# A nanobody against ribonuclease H, one variant at a time

The nanobody covers a patch of loops, strands and nearby helix on ribonuclease H from *Pseudobutyrivibrio*, a surface where acidic side chains lie beside aromatic and aliphatic ones. Every structure and every change in binding described here comes from computation, not experiment.

Target sequence: MAKNNFYAVKNGRNPGIYKTWDECQKNTSGFSGAVFKGFPTLEEAKAYMEFEDSGKWDGALDLPDVYAFTDGSFNATTGVYGFGGFLHYSQVEPDIEIRGNGCDPDEATSRNVAGEVHGAVAAIEKAVELGLSELTIYYDYEGVAKWPTGLWKANKKISQFYVEKYSALKDKIHVKFVHVNAHTGIPGNEAADAMAKEEVGLSK

Starting nanobody: EVQLQASGGGLVQAGGSLRLSCAASRSLDSSYISGWYRQAPGKQRELVASITSNGRTKYPDSVKGRFAISRDNAENTVYLQMNSLKPEDTAVYYCNTKLWGSGLFWGQGTQVTVSS

Computed backbone of the complex, before any changes:
């Protein structure tokens, strides 16, 4: 069983990373709206503190200078998973398409989630390839943000792959995650969805 | 594919005003950012104004307070109102737009000449 050696307090009396439960408890016990979690390693605790869950993007907030929308899809008839999306890094250059598919049977058990993960990884890898210092990922599926921060345990091949890839990439680029509410009809998410469906043979 | 037609340029005295129009061949409903740029002879193209789908604008210091970008989705048009024009504003002005999933499109330039 993993032992907690660090406690990250996002919201409390004094936000920060603490080495003991007692310090964490002093900062969170009786504090309304406390947000915290324990981790085995300092690196995991730092990743949790750096995860920016600014709520759902409602279309009214400014877009950052460098961002991506990604989405996944799955064809249950063929067992193909895929992803679609685009990376914006310049107002004067076209967006870069983030798309692909796969059919690894072990990853396919995760259906469209496999596409969601591969899409996120592909966007981050492209941004690193371009030498970009930051990237905001607009995502729908919560695992895209919660697996790399350790908020969700990585129990499947696809989520373990994601955590491993993210750990290798995070030193090269600062990544922020912003959740997109599908009910708001955000066109960027719709464009990524259409591309993902095309990649798995479900396009009209 | 979107075609953009930039118009409204011309010759104007210093201190005068012009309004540029960038008319799109189809709906700009999926446009998430549009902009106006200018290029003087021998210089690099520079941003003059940008506007996002939710109406947020940006301007460089050289035109802030004098220029205003706006868009009219019913007319599929992006505007640049240029006031208090100076000879240094002389350039060819270009518009662009980026649409979700479709890409980046540029208009042809329109000449603005500001005489002293």
């Amino acid at each position: 069983m993993a032992k907690n050696n660090f406690y990250a307090v996002k919201n409390g009396r004094n936000p920060g990373i603490y080495k003991t439960w007692d310090e964490c408890q002093k900062n969170t016990s009786g504090f309304s709206g406390a947000v915290f979690k324990g981790f085995p390693t300092l690196e995991e605790a730092k990743a949790y503190m750096e995860f920016e869950d600014s709520g759902k993007w409602d279309g009214a907030l400014d877009l950052p200078d460098v961002y991506a929308f990604t989405d996944g899809s799955f064809n249950a008839t063929t067992g193909v998973y895929g992803f679609g999306g685009f990376l914006h890094y310049s107002q004067v250059e076209p967006d870069i398409e983030i798309r692909g598919n796969g059919c690894d049977p072990d990853e396919a058990t995760s259906r469209n989630v496999a596409g969601e993960v591969h899409g996120a990884v592909a966007a981050i890898e492209k941004a690193v390839e371009l030498g970009l210092s930051e990237l905001t990922i607009y995502y729908d599926y919560e695992g895209v943000a919660k697996w790399p921060t350790g908020l969700w345990k990585a129990n499947k091949k696809i989520s373990q792959f994601y955590v491993e890839k993210y750990s290798a990439l995070k030193d090269k680029i600062h990544v922020k995650f912003v959740h997109v509410n599908a009910h708001t009809g955000i066109p960027g998410n719709e464009a990524a969805d259409a591309m993902a469906k095309e990649e798995v043979g479900l396009s009209k | 594919e979107v075609q953009l037609q930039a118009s409204g340029g011309g010759l104007v005295q210093a201190g005068g005003s012009l309004r540029l129009s960038c008319a799109a061949s189809r709906s700009l409903d999926s446009s998430y950012i549009s902009g106006w740029y200018r290029q003087a002879p021998g210089k690099q193209r520079e941003l003059v104004a940008s506007i996002t789908s939710n109406g947020r604008t940006k301007y460089p210091d050289s035109v802030k307070g004098r220029f205003a970008i706006s868009r009219d989705n019913a007319e599929n048009t992006v505007y640049l109102q240029m006031n208090s024009l100076k000879p240094e504003d002389t350039a060819v002005y270009y518009c662009n737009t980026k649409l979700w999933g479709s890409g980046l499109f540029w208009g042809q330039g329109t000449q603005v000449t500001v005489s002293s």

Residues are numbered sequentially along each chain, not by an antibody scheme. Each variant is compared with its parent, the best design so far.

## 1. How should a variant with serine 30 to glycine and asparagine 54 to serine rank against its parent?

Above it in predicted binding, so both mutations are kept. In CDR2, Asn54 rests on the target's Ala60 and hydrogen-bonds to its backbone, whereas Ser54 bonds to Asp62. In CDR1, Ser30 has no steady contact, and Gly30 only grazes the target's Gly59.

The binder's Thr52 also gains a bond to Asp62, though its Tyr32 and Trp100 lose some contacts. Offering hydroxyls to that carboxylate may help, but neither mutation is tested alone.

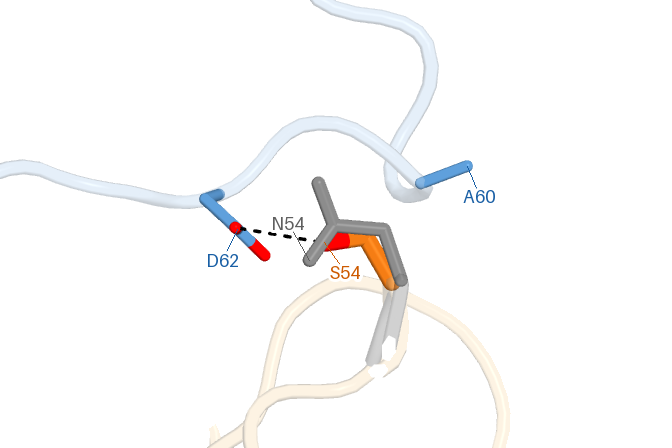
Asparagine 54 to serine near Ala60 and Asp62, with the old side chain gray, the new one orange and target residues blue. The close-ups each come from a single predicted structure, whose polar contacts are dashed; the text goes by what most predictions agree on, which may be fewer bonds.

## 2. Do isoleucine 33 to leucine and serine 53 to aspartate improve recognition of the target?

No, predicted recognition is far worse, and the parent stays. In the parent, Ile33 of CDR1 lies against the target's Gln91, and Ser53 of CDR2 brushes Asp62. The variant cannot be placed reliably, so its contacts are unknown. Repulsion between the new aspartate and Asp62 is one possible cause.

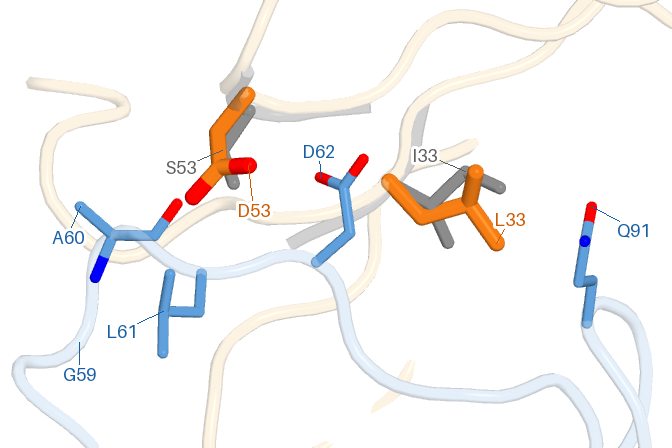
Isoleucine 33 to leucine and serine 53 to aspartate, overlaid on the parent's pose beside the target's Asp62 and Gln91.

## 3. True or false: would tyrosine 32 to proline with serine 102 to glycine boost affinity?

True, predicted affinity rises, and both mutations carry forward. Neither old residue holds a steady contact in the parent. Pro32 lightly touches the target's Leu63 and Tyr67, while Gly102 in CDR3 forms a backbone-to-backbone hydrogen bond with Asp95. The binder's Trp100 regains the target's Phe86 and Pro187 but leaves Tyr67.

Glycine may let CDR3 bend toward Asp95, and proline may steady CDR1; their contributions cannot be separated.

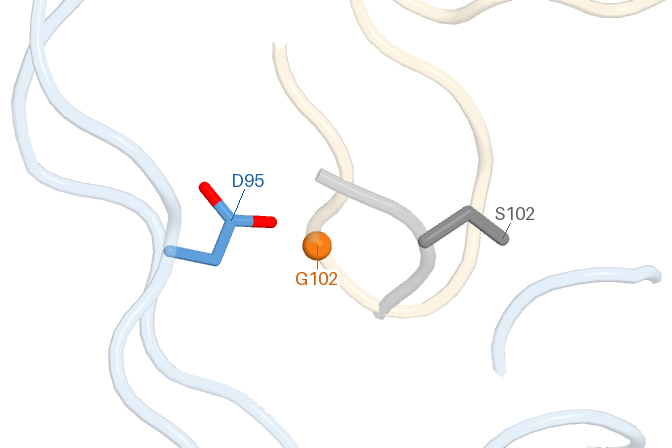
Serine 102 to glycine beside the target's Asp95.

## 4. Where does isoleucine 33 to leucine rank against the parent?

About level in modelled binding, and Ile33 stays. Leucine sits against the target's Gln91 just as isoleucine does, so a similarly sized aliphatic group seems to serve. This points to Asp53 as the likelier problem in variant 2, although the parent has since changed.

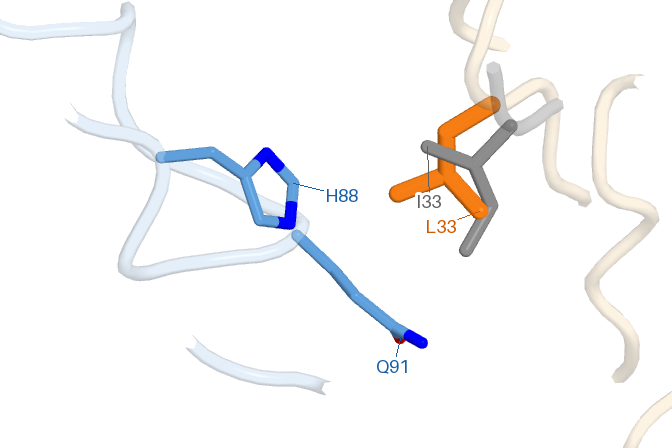
Isoleucine 33 to leucine near the target's His88 and Gln91.

## 5. Does tryptophan 100 to phenylalanine improve recognition?

No, predicted recognition is essentially unchanged, and Trp100 remains. This CDR3 residue fills a largely hydrophobic patch formed by the target's Leu63, Phe69, Phe86, Pro187 and Gly188. Phenylalanine reaches all of these and adds Tyr67, but the binder's Gly102 loses its bond to Asp95. Either aromatic ring appears to suit the patch.

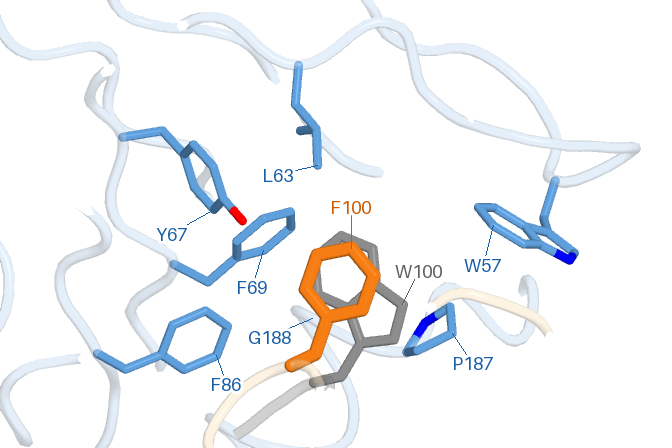
Tryptophan 100 to phenylalanine among target residues including Leu63, Tyr67, Phe69 and Phe86.

## 6. Is it true that lysine 98 to arginine would raise affinity?

False; computed affinity falls sharply, so Lys98 stays. This CDR3 lysine forms a salt bridge with the target's Asp95 and hydrogen-bonds to His88 and the backbone of Ser90 and Glu93. Arginine keeps most of this and adds the backbone of Gln91, but loses the hydrogen bond to His88.

The binder's Ile33 also leaves Gln91, and its Tyr37 switches from that residue's side chain to its backbone. The charge is the same, so the broader arginine tip probably disturbs a closely fitted site.

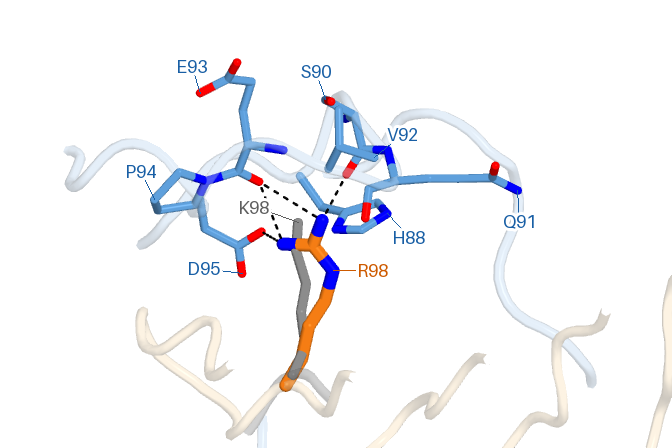
Lysine 98 to arginine amid the target's His88, Ser90, Gln91, Glu93 and Asp95.

## 7. How does isoleucine 33 to tyrosine compare with the parent?

It ranks lower in predicted binding and is dropped. Tyrosine keeps isoleucine's contact with the target's Gln91 and adds a hydrogen bond to it, but the binder's framework Tyr37 loses its own bond there. The larger ring seems to compete with an existing partner.

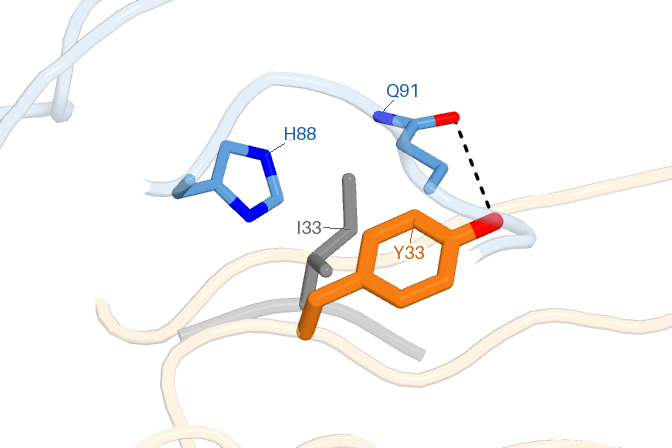
Isoleucine 33 to tyrosine beside the target's His88 and Gln91.

## 8. Does serine 54 to histidine confer better recognition?

No, modelled recognition stays about the same, and Ser54 is retained. Histidine gives up the hydrogen bond to the target's Asp62, lies along the loop from Gly59 to Asp62, and bonds to the backbone of Gly59 and Ala60. The wider contact may merely offset the lost bond.

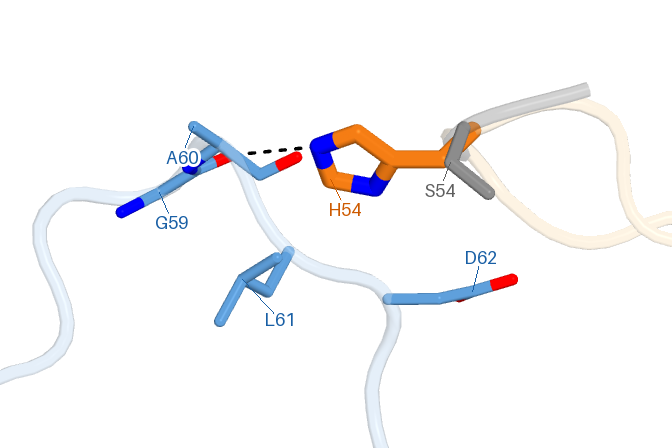
Serine 54 to histidine along the target's Gly59, Ala60, Leu61 and Asp62.

## 9. True or false: would glycine 101 to isoleucine strengthen binding?

False; predicted affinity drops, and the parent stands. Gly101 in CDR3 skims the target's Phe86, Ala191 and Met195. Isoleucine settles against Ala191, but the neighboring Gly102 loses its bond to the target's Asp95. A branched side chain may restrict the loop's shape, costing more than the added packing returns.

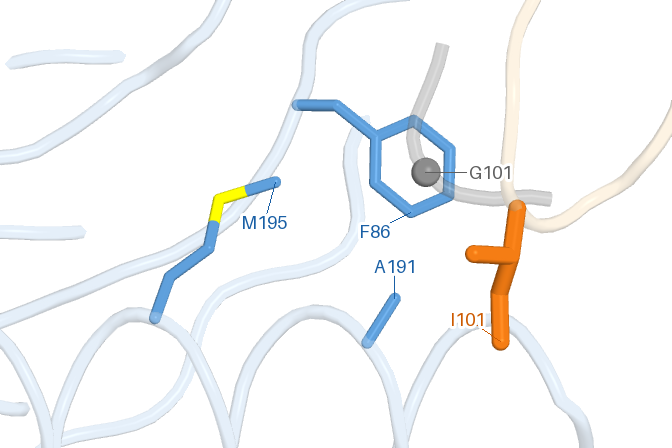
Glycine 101 to isoleucine near the target's Phe86, Ala191 and Met195.

## 10. How should threonine 52 to glycine be ranked?

Above the parent in predicted binding, making it the new parent. Thr52 in CDR2 no longer has a steady target contact by this stage, and glycine makes none either. The contacts do not explain the gain.

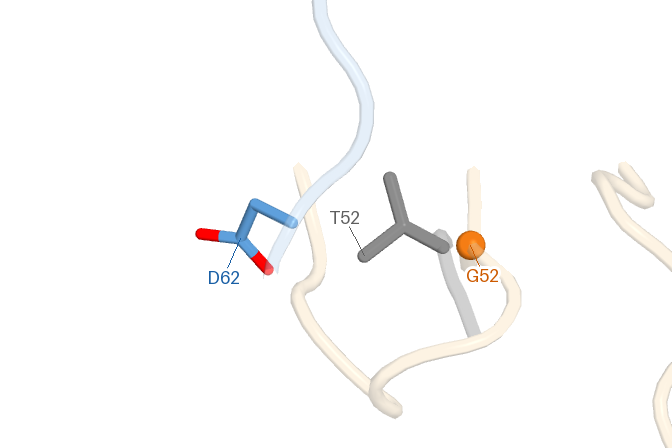
Threonine 52 to glycine near the target's Asp62.

## 11. Does serine 50 to tyrosine improve recognition?

No, recognition is predicted to worsen, so Ser50 stays. This CDR2 serine only just reaches the target's Gln91. Tyrosine presses against it, but the salt bridge between the binder's Lys58 and the target's Asp65 disappears. The added bulk may shift CDR2 enough to break that pair.

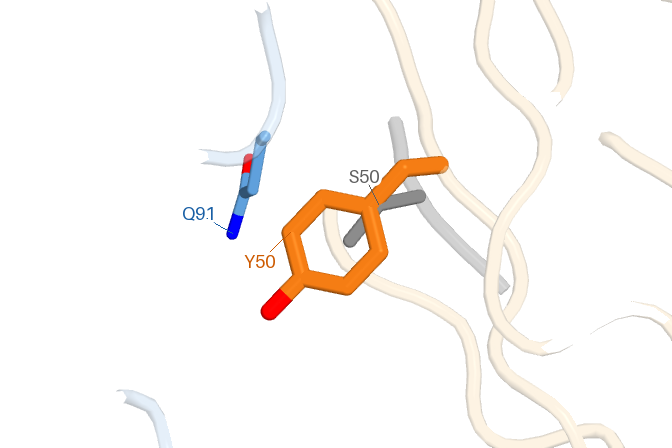
Serine 50 to tyrosine beside the target's Gln91.

## 12. Is it true that glycine 103 to aspartate would boost affinity?

True, computed affinity goes up, and the mutation is kept. Neither residue at this CDR3 position touches the target steadily. An effect on loop shape is possible, but no contact accounts for the result.

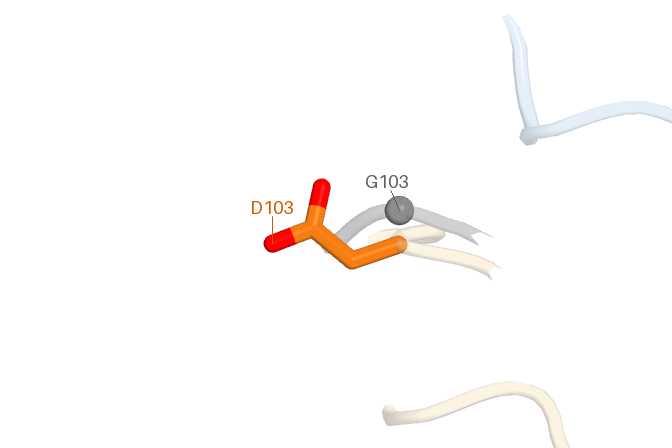
Glycine 103 to aspartate, with no target residue close enough to draw.

## 13. Where does serine 53 to proline with leucine 104 to glycine rank?

Far below the parent in predicted binding, so neither is kept. In the parent, Ser53 grazes the target's Leu61 and Leu63, while Leu104 in CDR3 covers Val92, Glu93 and Pro94. No dependable pose emerges for the variant. Glycine removes the leucine's nonpolar surface and proline could distort CDR2, so either may be responsible.

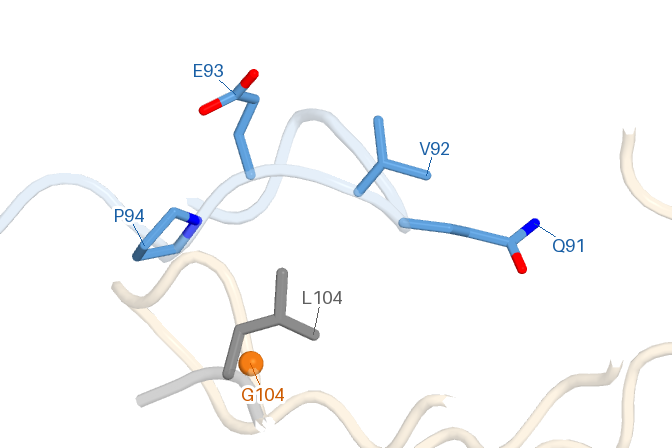
Leucine 104 to glycine, overlaid on the parent's pose near the target's Val92, Glu93 and Pro94.

## 14. Does isoleucine 33 to tyrosine improve recognition now that the parent carries Gly52 and Asp103?

No, predicted recognition is much worse, and Ile33 remains. Like isoleucine, tyrosine contacts the target's Gln91, and again the binder's Tyr37 loses its hydrogen bond there. This time Tyr33 forms no replacement bond, which may explain the steeper fall.

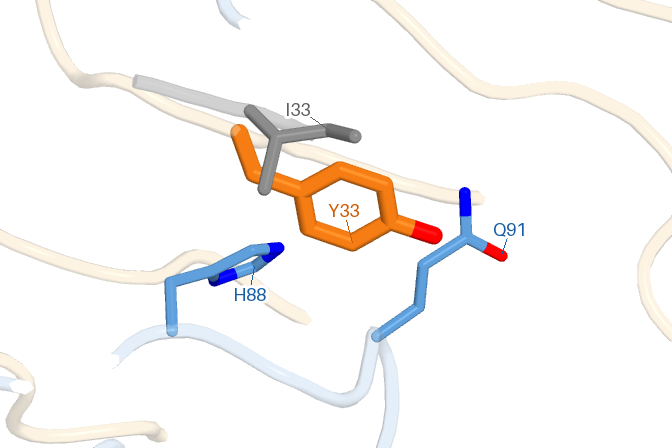
Isoleucine 33 to tyrosine near the target's His88 and Gln91.

## 15. True or false: would glycine 101 to valine with leucine 104 to arginine raise affinity?

False; predicted affinity falls steeply, and the parent is kept. There, Gly101 lies lightly on the target's Phe86, Asp95, Ala191 and Met195, and Leu104 rests on Val92 through Pro94. The variant's placement is too uncertain to show contacts. Valine may constrain CDR3, as isoleucine seemed to, and arginine may suit the nonpolar Val92 and Pro94 poorly, but neither can be singled out.

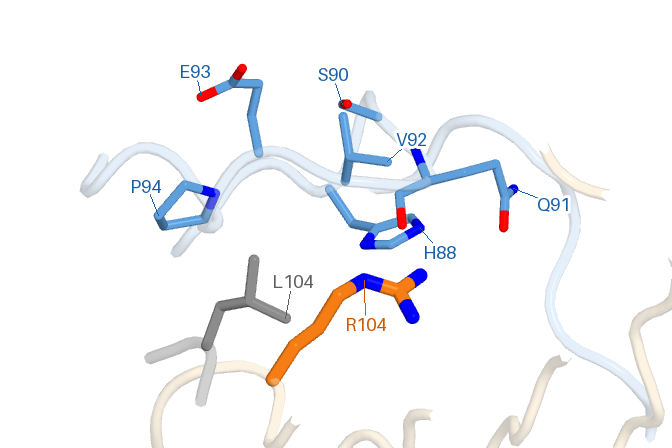
Leucine 104 to arginine near the target's Val92, Glu93 and Pro94.

## What does this target want from a binder?

The best design is variant 12, carrying Gly30, Pro32, Gly52, Ser54, Gly102 and Asp103. Its predicted binding is far better than the starting nanobody's, and its interface is modelled with confidence.

Final nanobody: EVQLQASGGGLVQAGGSLRLSCAASRSLDGSPISGWYRQAPGKQRELVASIGSSGRTKYPDSVKGRFAISRDNAENTVYLQMNSLKPEDTAVYYCNTKLWGGDLFWGQGTQVTVSS

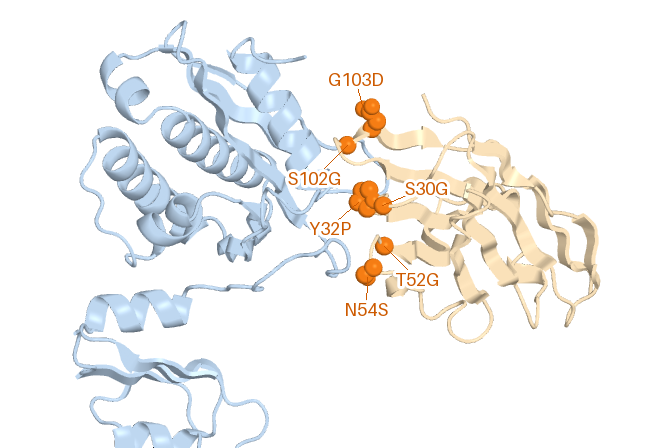
The final complex, with the target pale blue, the binder pale orange and side chains that differ from the start as orange spheres.

The predictions favor a CDR3 with an aromatic ring at position 100, tryptophan or phenylalanine, for the target's hydrophobic patch, and lysine at 98 for His88 and Asp95. They favor glycine at 101, with Gly102 bonding to the backbone of Asp95. Leu104 and framework Trp106 cover the target's Val92, though Leu104 is never changed alone.

Around the target's Gln91, the models prefer isoleucine or leucine at binder position 33 and a small residue at 50, with Tyr37 and Asn96 supplying hydrogen bonds. In CDR2, serine and histidine both suit position 54, while Arg56 and Lys58, both left unchanged, pair with the target's Asp62 and Asp65. Gly52 and Asp103 are favored without steady target contacts.

The predictions argue against arginine at 98, tyrosine at 33 or 50, isoleucine at 101 and, less certainly, aspartate at 53. On this surface, a larger side chain that gains a contact often costs an established hydrogen bond or salt bridge nearby.